# Designing a nanobody against the molybdopterin synthase sulfur carrier subunit

An exposed phenylalanine sits on a beta strand of the target, the molybdopterin synthase sulfur carrier subunit from Alphaproteobacteria. It belongs to a hydrophobic patch edged by charged residues.

Target sequence: MKVNFLYFSWIREILGKREETIDIPSSIKTVMQLLDWQRNRGNDYAIVFEKRRSEVRIAIDLQHVKNDTHLKNPKEIAFFPPVTGG

Starting nanobody: QVQLAESGGGLVQAGGSLRLSCAASGRSISDYTMGWFRQAPGKERDFVAGISEIGGRTYYADSVKGRFTITRDNYKNTLYLQMDSLKPEDTAVYYCKGINFYFLGAGDSDVWGQGTLVTVSS

Backbone model:
């Protein structure tokens, strides 16, 4: 399924891109599976989605999600840093 | 702080059209990824359409793709949803939403409007 990924802040800087449209495997059903898939896409992706995974937050179609959230035909997934204040 | 106000809802027959507006005040919507959601009676609030602040890319739920068009006018600080070929299952309260992904957790980072009712009769 084709999904648009958005990357913000230090995530964007490490990956060298602010967005990409990617066809993800239909076997990926949850946010946790998506993160595992992302970390296996290359060295820069492993830095973001494995080594600094705890510093990555996710929104799917403008909604905040948890790691066990199921991907229900997502159109856009944003990857961004955690809240620094409040 | 940012406030969102929806308008343009009403009663329309199946096959008809409506245009929803979401007027923003307090901050520019150019800093936000914006979207529309809807909540039918007894259902959860579902995603309808979004428009990113980066490049203005639009995306739609499968149930509305090809029938609905999201746009924004940064000069008027207003988000629009053009709804064509309306069906009875489109009946819902429609909500405008904005998220600033650089500012999450602050009161201005994730904002909802109050909603506008759309009723599509068969």
């Amino acid at each position: 399924m084709k999904v648009n990924f958005l990357y913000f802040s230090w995530i964007r800087e490490i990956l060298g891109k602010r967005e990409e449209t990617i066809d993800i495997p239909s076997s990926i059903k949850t946010v946790m599976q998506l993160l595992d898939w992302q970390r296996n896409r290359g060295n820069d992706y492993a830095i973001v989605f494995e080594k600094r995974r705890s510093e990555v937050r996710i929104a799917i179609d403008l909604q905040h999600v948890k790691n066990d959230t199921h991907l229900k035909n997502p159109k856009e997934i944003a990857f961004f840093p955690p809240v620094t204040g409040g | 702080q940012v406030q969102l106000a929806e308008s343009g809802g009403g009663l329309v027959q199946a096959g008809g059209s409506l245009r929803l507006s979401c007027a923003a005040s307090g901050r520019s919507i150019s800093d936000y990824t914006m979207g529309w959601f809807r909540q039918a009676p007894g259902k959860e609030r579902d995603f309808v359409a979004g428009i990113s602040e980066i490049g203005g890319r639009t995306y739609y739920a499968d149930s509305v793709k090809g029938r609905f068009t999201i746009t924004r006018d940064n000069y008027k600080n207003t988000l629009y949803l053009q709804m064509d070929s309306l069906k009875p299952e489109d009946t819902a309260v429609y909500y405008c939403k904005g998220i600033n992904f650089y500012f999450l957790g602050a009161g201005d980072s994730d904002v909802w409007g109050q909603g506008t009712l759309v009723t599509v009769s068969s």

Numbering is sequential along each chain, and residues belong to the binder unless marked as the target's. That phenylalanine, target Phe8, initially meets Ile54 of the CDR2 loop and Phe101 and Tyr102 of CDR3. All structures and binding effects here are computed and would need confirming by experiment. Each trial mutates the working design, meaning the best one so far.

## Trial 1: S52H and G105W

Ser52 in CDR2 grazes target Leu6 and Glu76, and Gly105 in CDR3 grazes target Val83. How would you characterise the effect of S52H with G105W?

Binding is predicted to suffer, and both mutations are dropped. No reliable bound structure emerges, perhaps because one or both rings lack room.

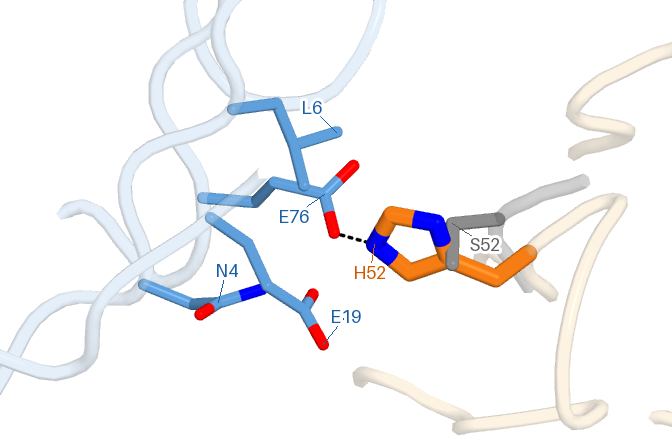
S52H is shown near target Leu6 and Glu76, with the old side chain gray, the new one orange and target residues blue. Only one of the repeated predictions is pictured each time, with dashes for its possible hydrogen bonds; the text follows the consensus of the predictions, so the two can differ.

## Trial 2: G50A and Y59D

In CDR2, Gly50 brushes target Leu62, while Tyr59 lies against target Asp61, Lys75 and Glu76, hydrogen bonding to the last. Does binding get worse or better with G50A and Y59D?

Most likely neither, by the prediction, so the working design stands. Ala50 rests on target Leu62. Asp59 hydrogen bonds to target Asn4 but brings its negative charge near target Glu76, so gains and costs may cancel.

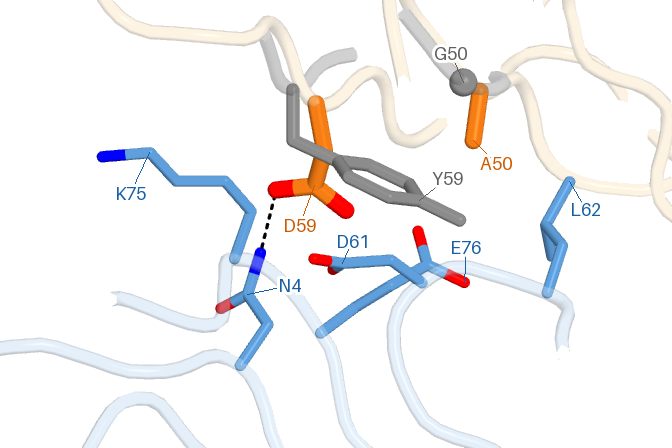
Y59D and G50A appear with target Asn4, Leu62, Lys75 and Glu76.

## Trial 3: F103P and S109L

Neither Phe103 nor Ser109 in CDR3 keeps steady contact with the target. After F103P and S109L, does the nanobody bind more or less avidly?

Less avidly, the modelling suggests, and the pair is discarded. The variant's placement is uncertain and the contacts offer no explanation, though proline could distort the loop.

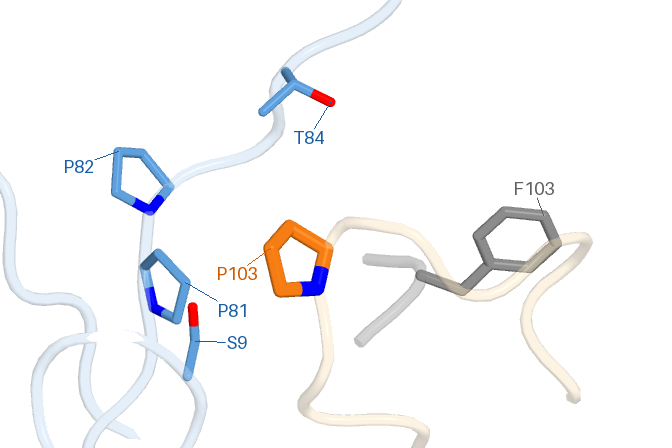
F103P is overlaid on the earlier pose near target Ser9, Pro81 and Pro82.

## Trial 4: S52K and Y59R

Ser52 lightly touches target Glu76, while Tyr59 hydrogen bonds to that glutamate and leans on target Lys75. Is a variant with S52K and Y59R worth pursuing?

No, it is predicted to bind far worse and finds no dependable pose. Positive charges might seem to suit a glutamate, but these long side chains may crowd each other or be repelled by target Lys75.

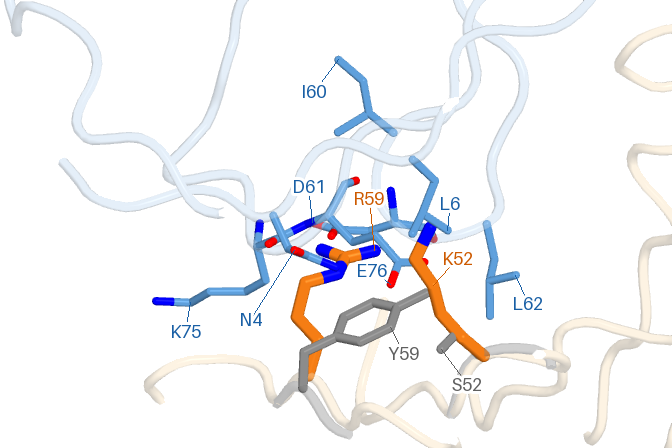
Y59R and S52K are overlaid on the earlier pose beside target Asp61, Lys75 and Glu76.

## Trial 5: S52A and G105N

Ser52 only skims target Leu6 and Glu76, as Gly105 does target Val83. Is S52A with G105N a gain, a loss or neutral?

It is computed to be neutral and is not kept. Ala52 makes no lasting contact, and Asn105 just reaches target Val83 and Thr84. Apparently little is lost or added.

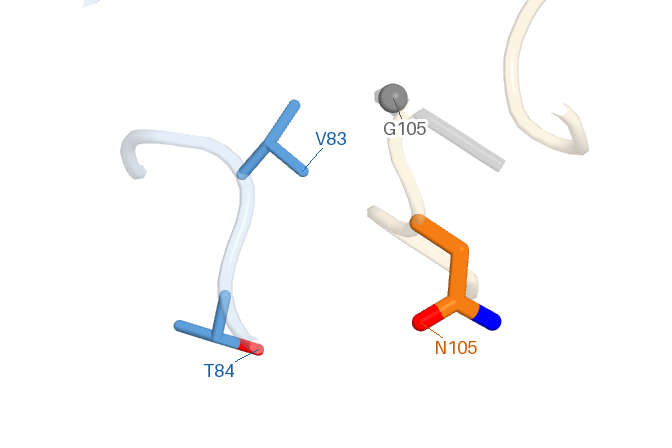
G105N is shown beside target Val83 and Thr84.

## Trial 6: S52N and D110H

Ser52 sits at the edge of target Leu6 and Glu76, and Asp110 in CDR3 hydrogen bonds to target His64. If built, would a variant with S52N and D110H beat the working design?

Probably not; they are predicted to be about even, so nothing changes. Asn52 settles against target Leu6 and Glu76 and hydrogen bonds to the latter, while His110 meets target His64 without the old bond. One hydrogen bond may simply replace another.

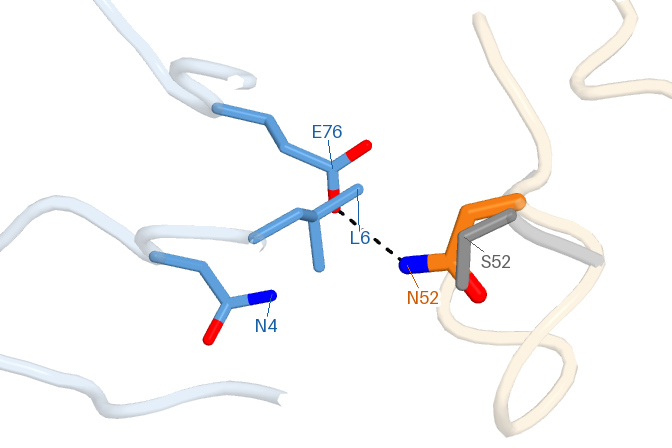
S52N appears with target Asn4, Leu6 and Glu76.

## Trial 7: I54F and F101L

Ile54 lies against target Phe8 and Arg18, and Phe101 covers the patch formed by target Phe8, Ala59, Ala78 and Phe80. What happens to binding with I54F and F101L?

Predicted binding is severely impaired, and both are rejected. No convincing complex forms. Leucine may cover the patch less fully than a ring, or Phe54 may be too bulky.

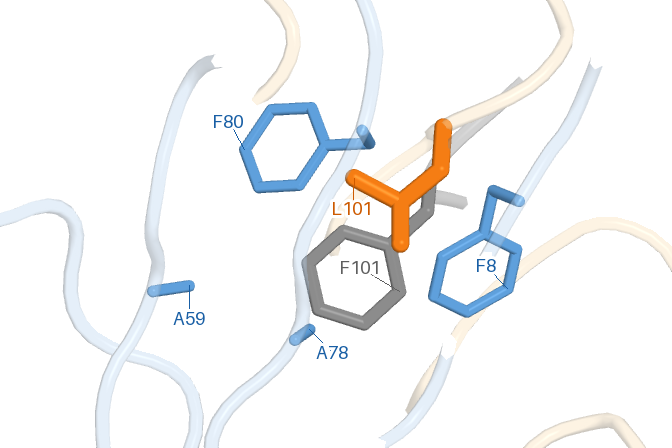
F101L is shown among target Phe8, Ala59, Ala78 and Phe80.

## Trial 8: K97N, F101W and L104V

In CDR3, Lys97 hydrogen bonds to the backbone of target Leu62, Phe101 occupies the hydrophobic patch, and Leu104 touches target Phe80 and Val83. Do K97N, F101W and L104V make binding worse or better?

Much worse, according to the prediction, and the set is discarded. With no trustworthy pose, the cause is unclear. Asparagine may be too short to reach the backbone, or tryptophan too large for the patch.

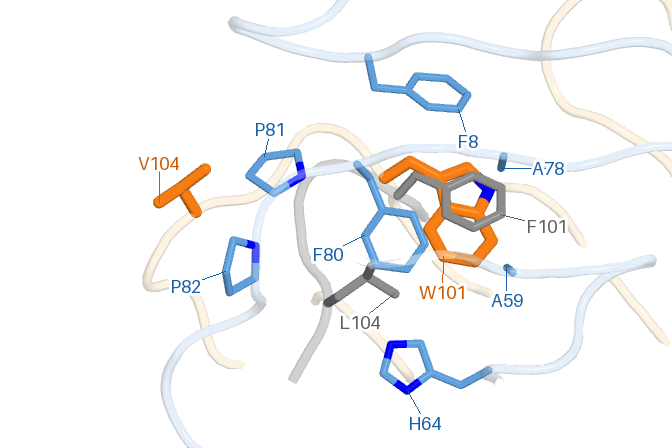
F101W and L104V appear near target Phe8, Ala59, Ala78 and Phe80.

## Trial 9: G50L and R57T

Gly50 just reaches target Leu62. Arg57, also in CDR2, rests on target Asn4 and forms a salt bridge with target Glu19. After G50L and R57T, is binding tighter or looser?

Far looser in the model, so neither is kept. The nanobody has no clear placement. Threonine cannot make the salt bridge, and leucine may overfill a space that accepts alanine.

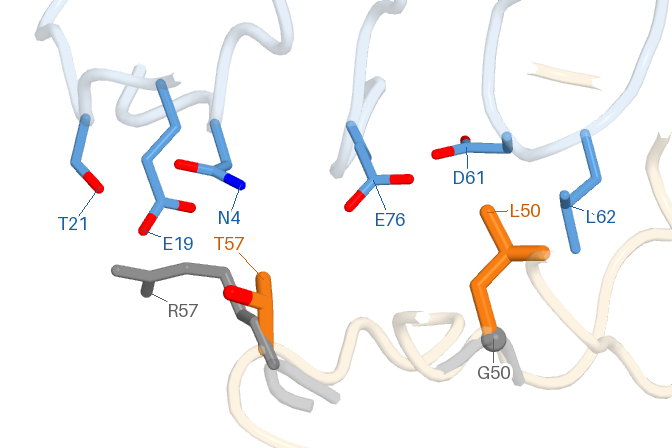
R57T and G50L are overlaid on the earlier pose with target Asn4, Glu19 and Leu62.

## Trial 10: E53D and D110L

Glu53 in CDR2 grazes target Phe8, and Asp110 hydrogen bonds to target His64. Is E53D with D110L worth taking further?

No, it is expected to bind worse, and its bound structure is unresolved. Leucine offers the histidine no polar partner, which may matter, although shortening residue 53 could also contribute.

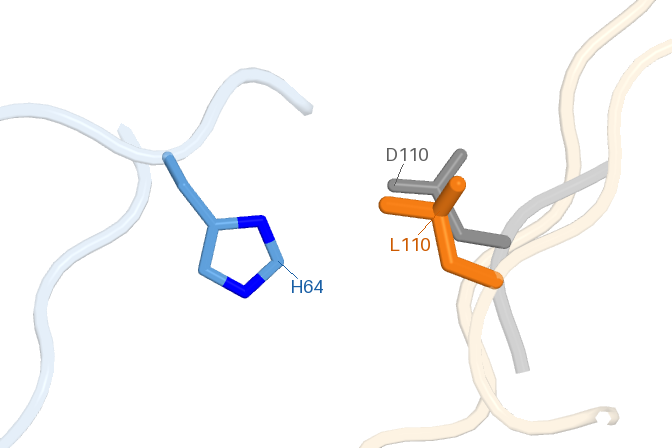
D110L is shown beside target His64.

## Trial 11: R57V and D110F

Arg57 pairs with target Glu19, and Asp110 with target His64. Would you call R57V with D110F a gain, a loss or neutral?

It is a predicted loss, and the starting sequence remains the working design. No firm pose is found, plausibly because hydrophobic side chains can reproduce neither polar link.

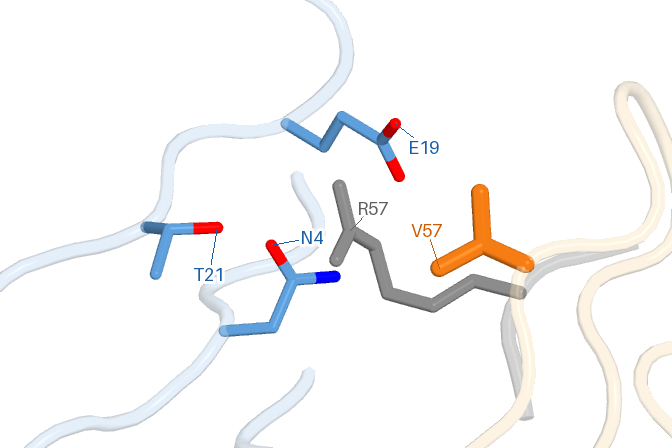
R57V appears with target Asn4, Glu19 and Thr21.

## Trial 12: F101Y and L104V

Phe101 sits on target Phe8, Ala59, Ala78 and Phe80, with Leu104 against target Phe80 and Val83. Would a nanobody built with F101Y and L104V outdo the working design?

Most likely, yes: predicted binding improves, and both mutations are carried forward. Tyr101 keeps the same partners, Val104 touches target Thr84 instead, and Phe47 and Tyr59 gain contact with target Leu62. Tyrosine probably preserves the ring's fit while the interface settles around it, but neither mutation can be credited alone.

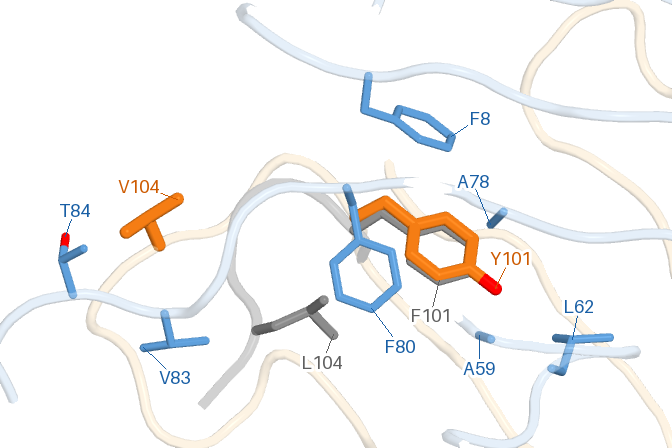
F101Y and L104V are shown with target Phe8, Phe80, Val83 and Thr84.

## Trial 13: G35I and Y101M

Gly35 in CDR1 brushes target Leu62, and Tyr101 now covers the hydrophobic patch. How would you describe binding after G35I and Y101M?

It is computed to be greatly impaired, and both are dropped. No credible arrangement emerges. Flexible methionine may substitute poorly for a flat ring, and isoleucine may not fit where glycine does.

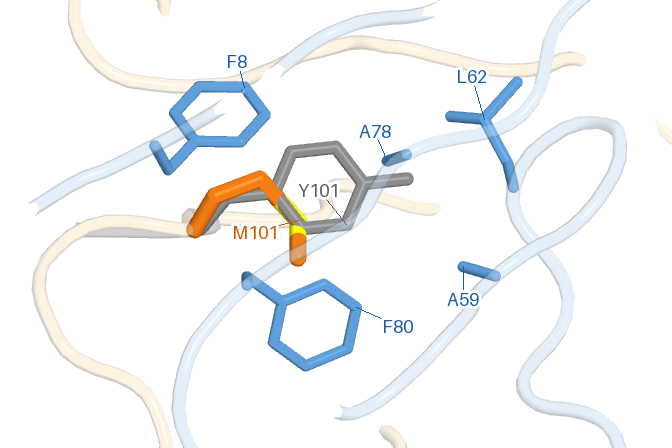
Y101M is overlaid on the earlier pose among target Phe8, Ala59, Ala78 and Phe80.

## Trial 14: S52Y, E53W and Y59K

Ser52 skims target Leu6 and Glu76, and Glu53 skims target Phe8. Tyr59 contacts target Leu62 and Lys75 and hydrogen bonds to target Glu76. Is binding worse or better with S52Y, E53W and Y59K?

Far worse, the prediction says, so the working design stays. The pose is undetermined. The large rings may crowd CDR2, while lysine gives up tyrosine's broad surface and puts a positive charge near target Lys75.

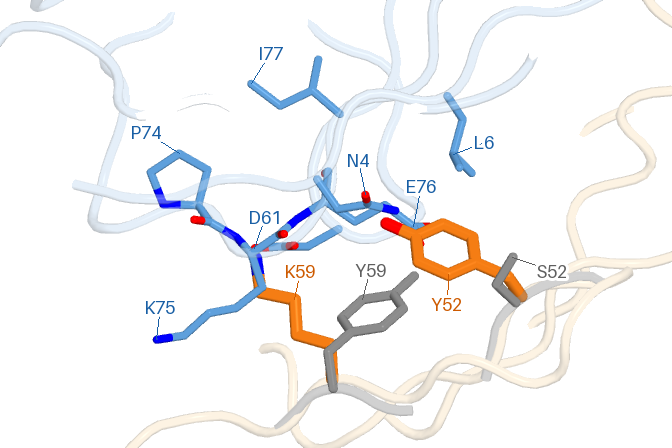
Y59K and S52Y are overlaid on the earlier pose near target Leu6, Lys75 and Glu76.

## Trial 15: Y102G and F103A

In CDR3, Tyr102 leans on target Phe8, and Phe103 now grazes target Val83. After Y102G and F103A, does the nanobody hold the target more or less avidly?

More avidly, it seems from the model, and both join the working design. Gly102 hardly reaches target Phe8, and Ala103 has no steady partner. Ile54 gains target Leu6 and Glu19, while Phe47 and Tyr59 lose target Leu62. Removing the rings may let CDR2 seat more closely, though the local contacts do not explain the gain.

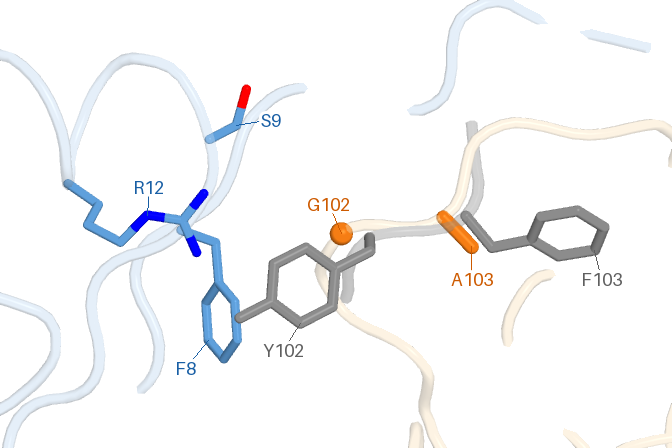
Y102G and F103A appear with target Phe8, Ser9 and Arg12.

## Trial 16: T33S, V104R and G105T

Thr33 in CDR1 rests on target Leu62. Val104 by now has no stable contact, and Gly105 brushes target Val83, Gly85 and Gly86. Do T33S, V104R and G105T together merit pursuing?

Yes, predicted binding is better, and all three are kept. Ser33 only grazes target Leu62, as Thr105 does target Val83 and Thr84. Arg104 hydrogen bonds through its backbone to target Thr84, including to that residue's backbone. This pairing may secure the target's tail, but any of the mutations could encourage it.

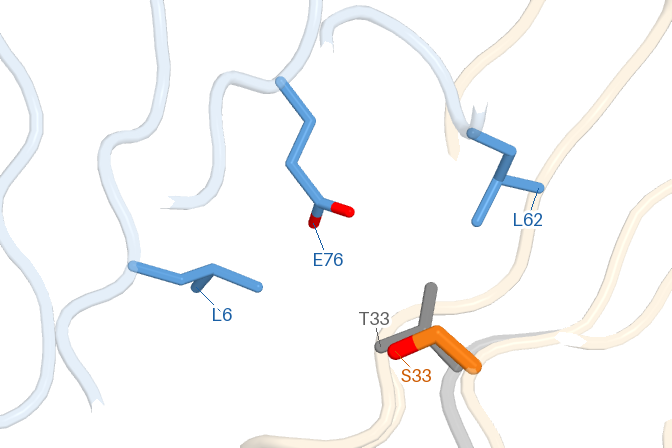
T33S is shown with target Leu6, Leu62 and Glu76.

## Trial 17: Y101I and R104T

Tyr101 spans target Phe8, Ala59, Ala78 and Phe80, and Arg104 bonds to target Thr84. Is Y101I with R104T a gain, a loss or neutral?

It is a large predicted loss, and neither is adopted. Ile101 stays on the patch but misses target Ala59, and Thr104 retains only the backbone-to-backbone link with target Thr84. Loss of the ring is a plausible cause, consistent with the leucine and methionine variants, though R104T may share the blame.

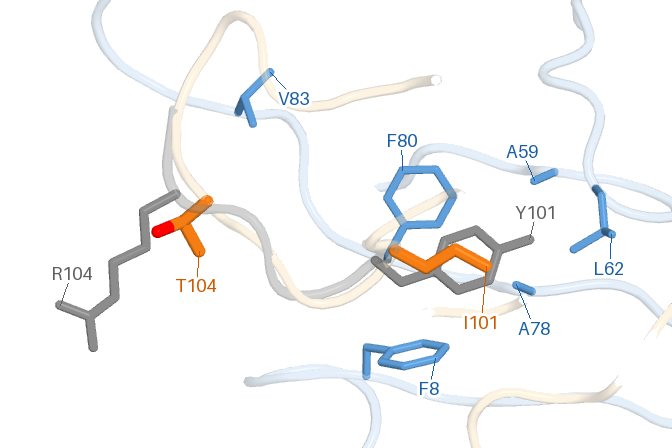
Y101I and R104T appear with target Phe8, Ala59, Phe80 and Val83.

## The final design

The best design comes from trial 16 and is predicted to bind far better than the start, with a confidently modelled interface. It carries T33S, F101Y, Y102G, F103A, L104R and G105T.

Final sequence: QVQLAESGGGLVQAGGSLRLSCAASGRSISDYSMGWFRQAPGKERDFVAGISEIGGRTYYADSVKGRFTITRDNYKNTLYLQMDSLKPEDTAVYYCKGINYGARTAGDSDVWGQGTLVTVSS

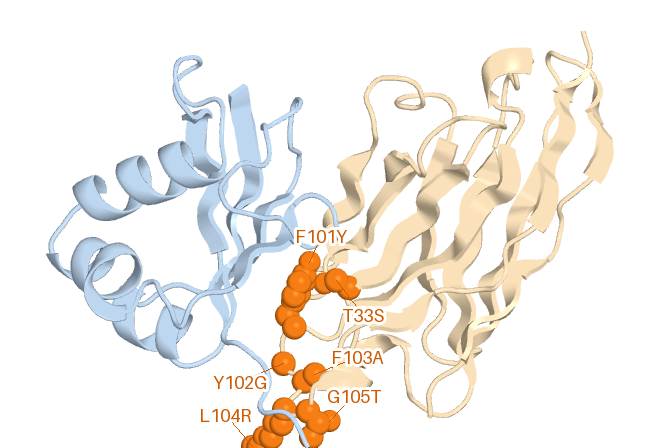
The whole complex shows the target in pale blue and the binder in pale orange, with side chains that differ from the start as orange spheres.

## What this target wants

Because mutations always come in groups here, preferences at single positions are inferences. The predictions favor tyrosine or phenylalanine at 101, over target Phe8, Ala59, Ala78 and Phe80. Every variant with leucine, isoleucine, methionine or tryptophan there fares far worse. Ile54 extends the hydrophobic contact, while Phe37 and Ile99, both untested, meet target Leu62.

Around this core, the favored designs keep polar partners: Arg57 for target Glu19, Tyr59 for target Glu76, Asp62 for target Lys75, Lys97 for the backbone of target Leu62, and Asp110 for target His64. They also have small residues at 102 and 103 and a backbone at 104 that pairs with target Thr84.

The predictions argue against bulky side chains at 35, 50 and 52, positive charge at 59, replacing the arginine at 57, and hydrophobic residues at 110.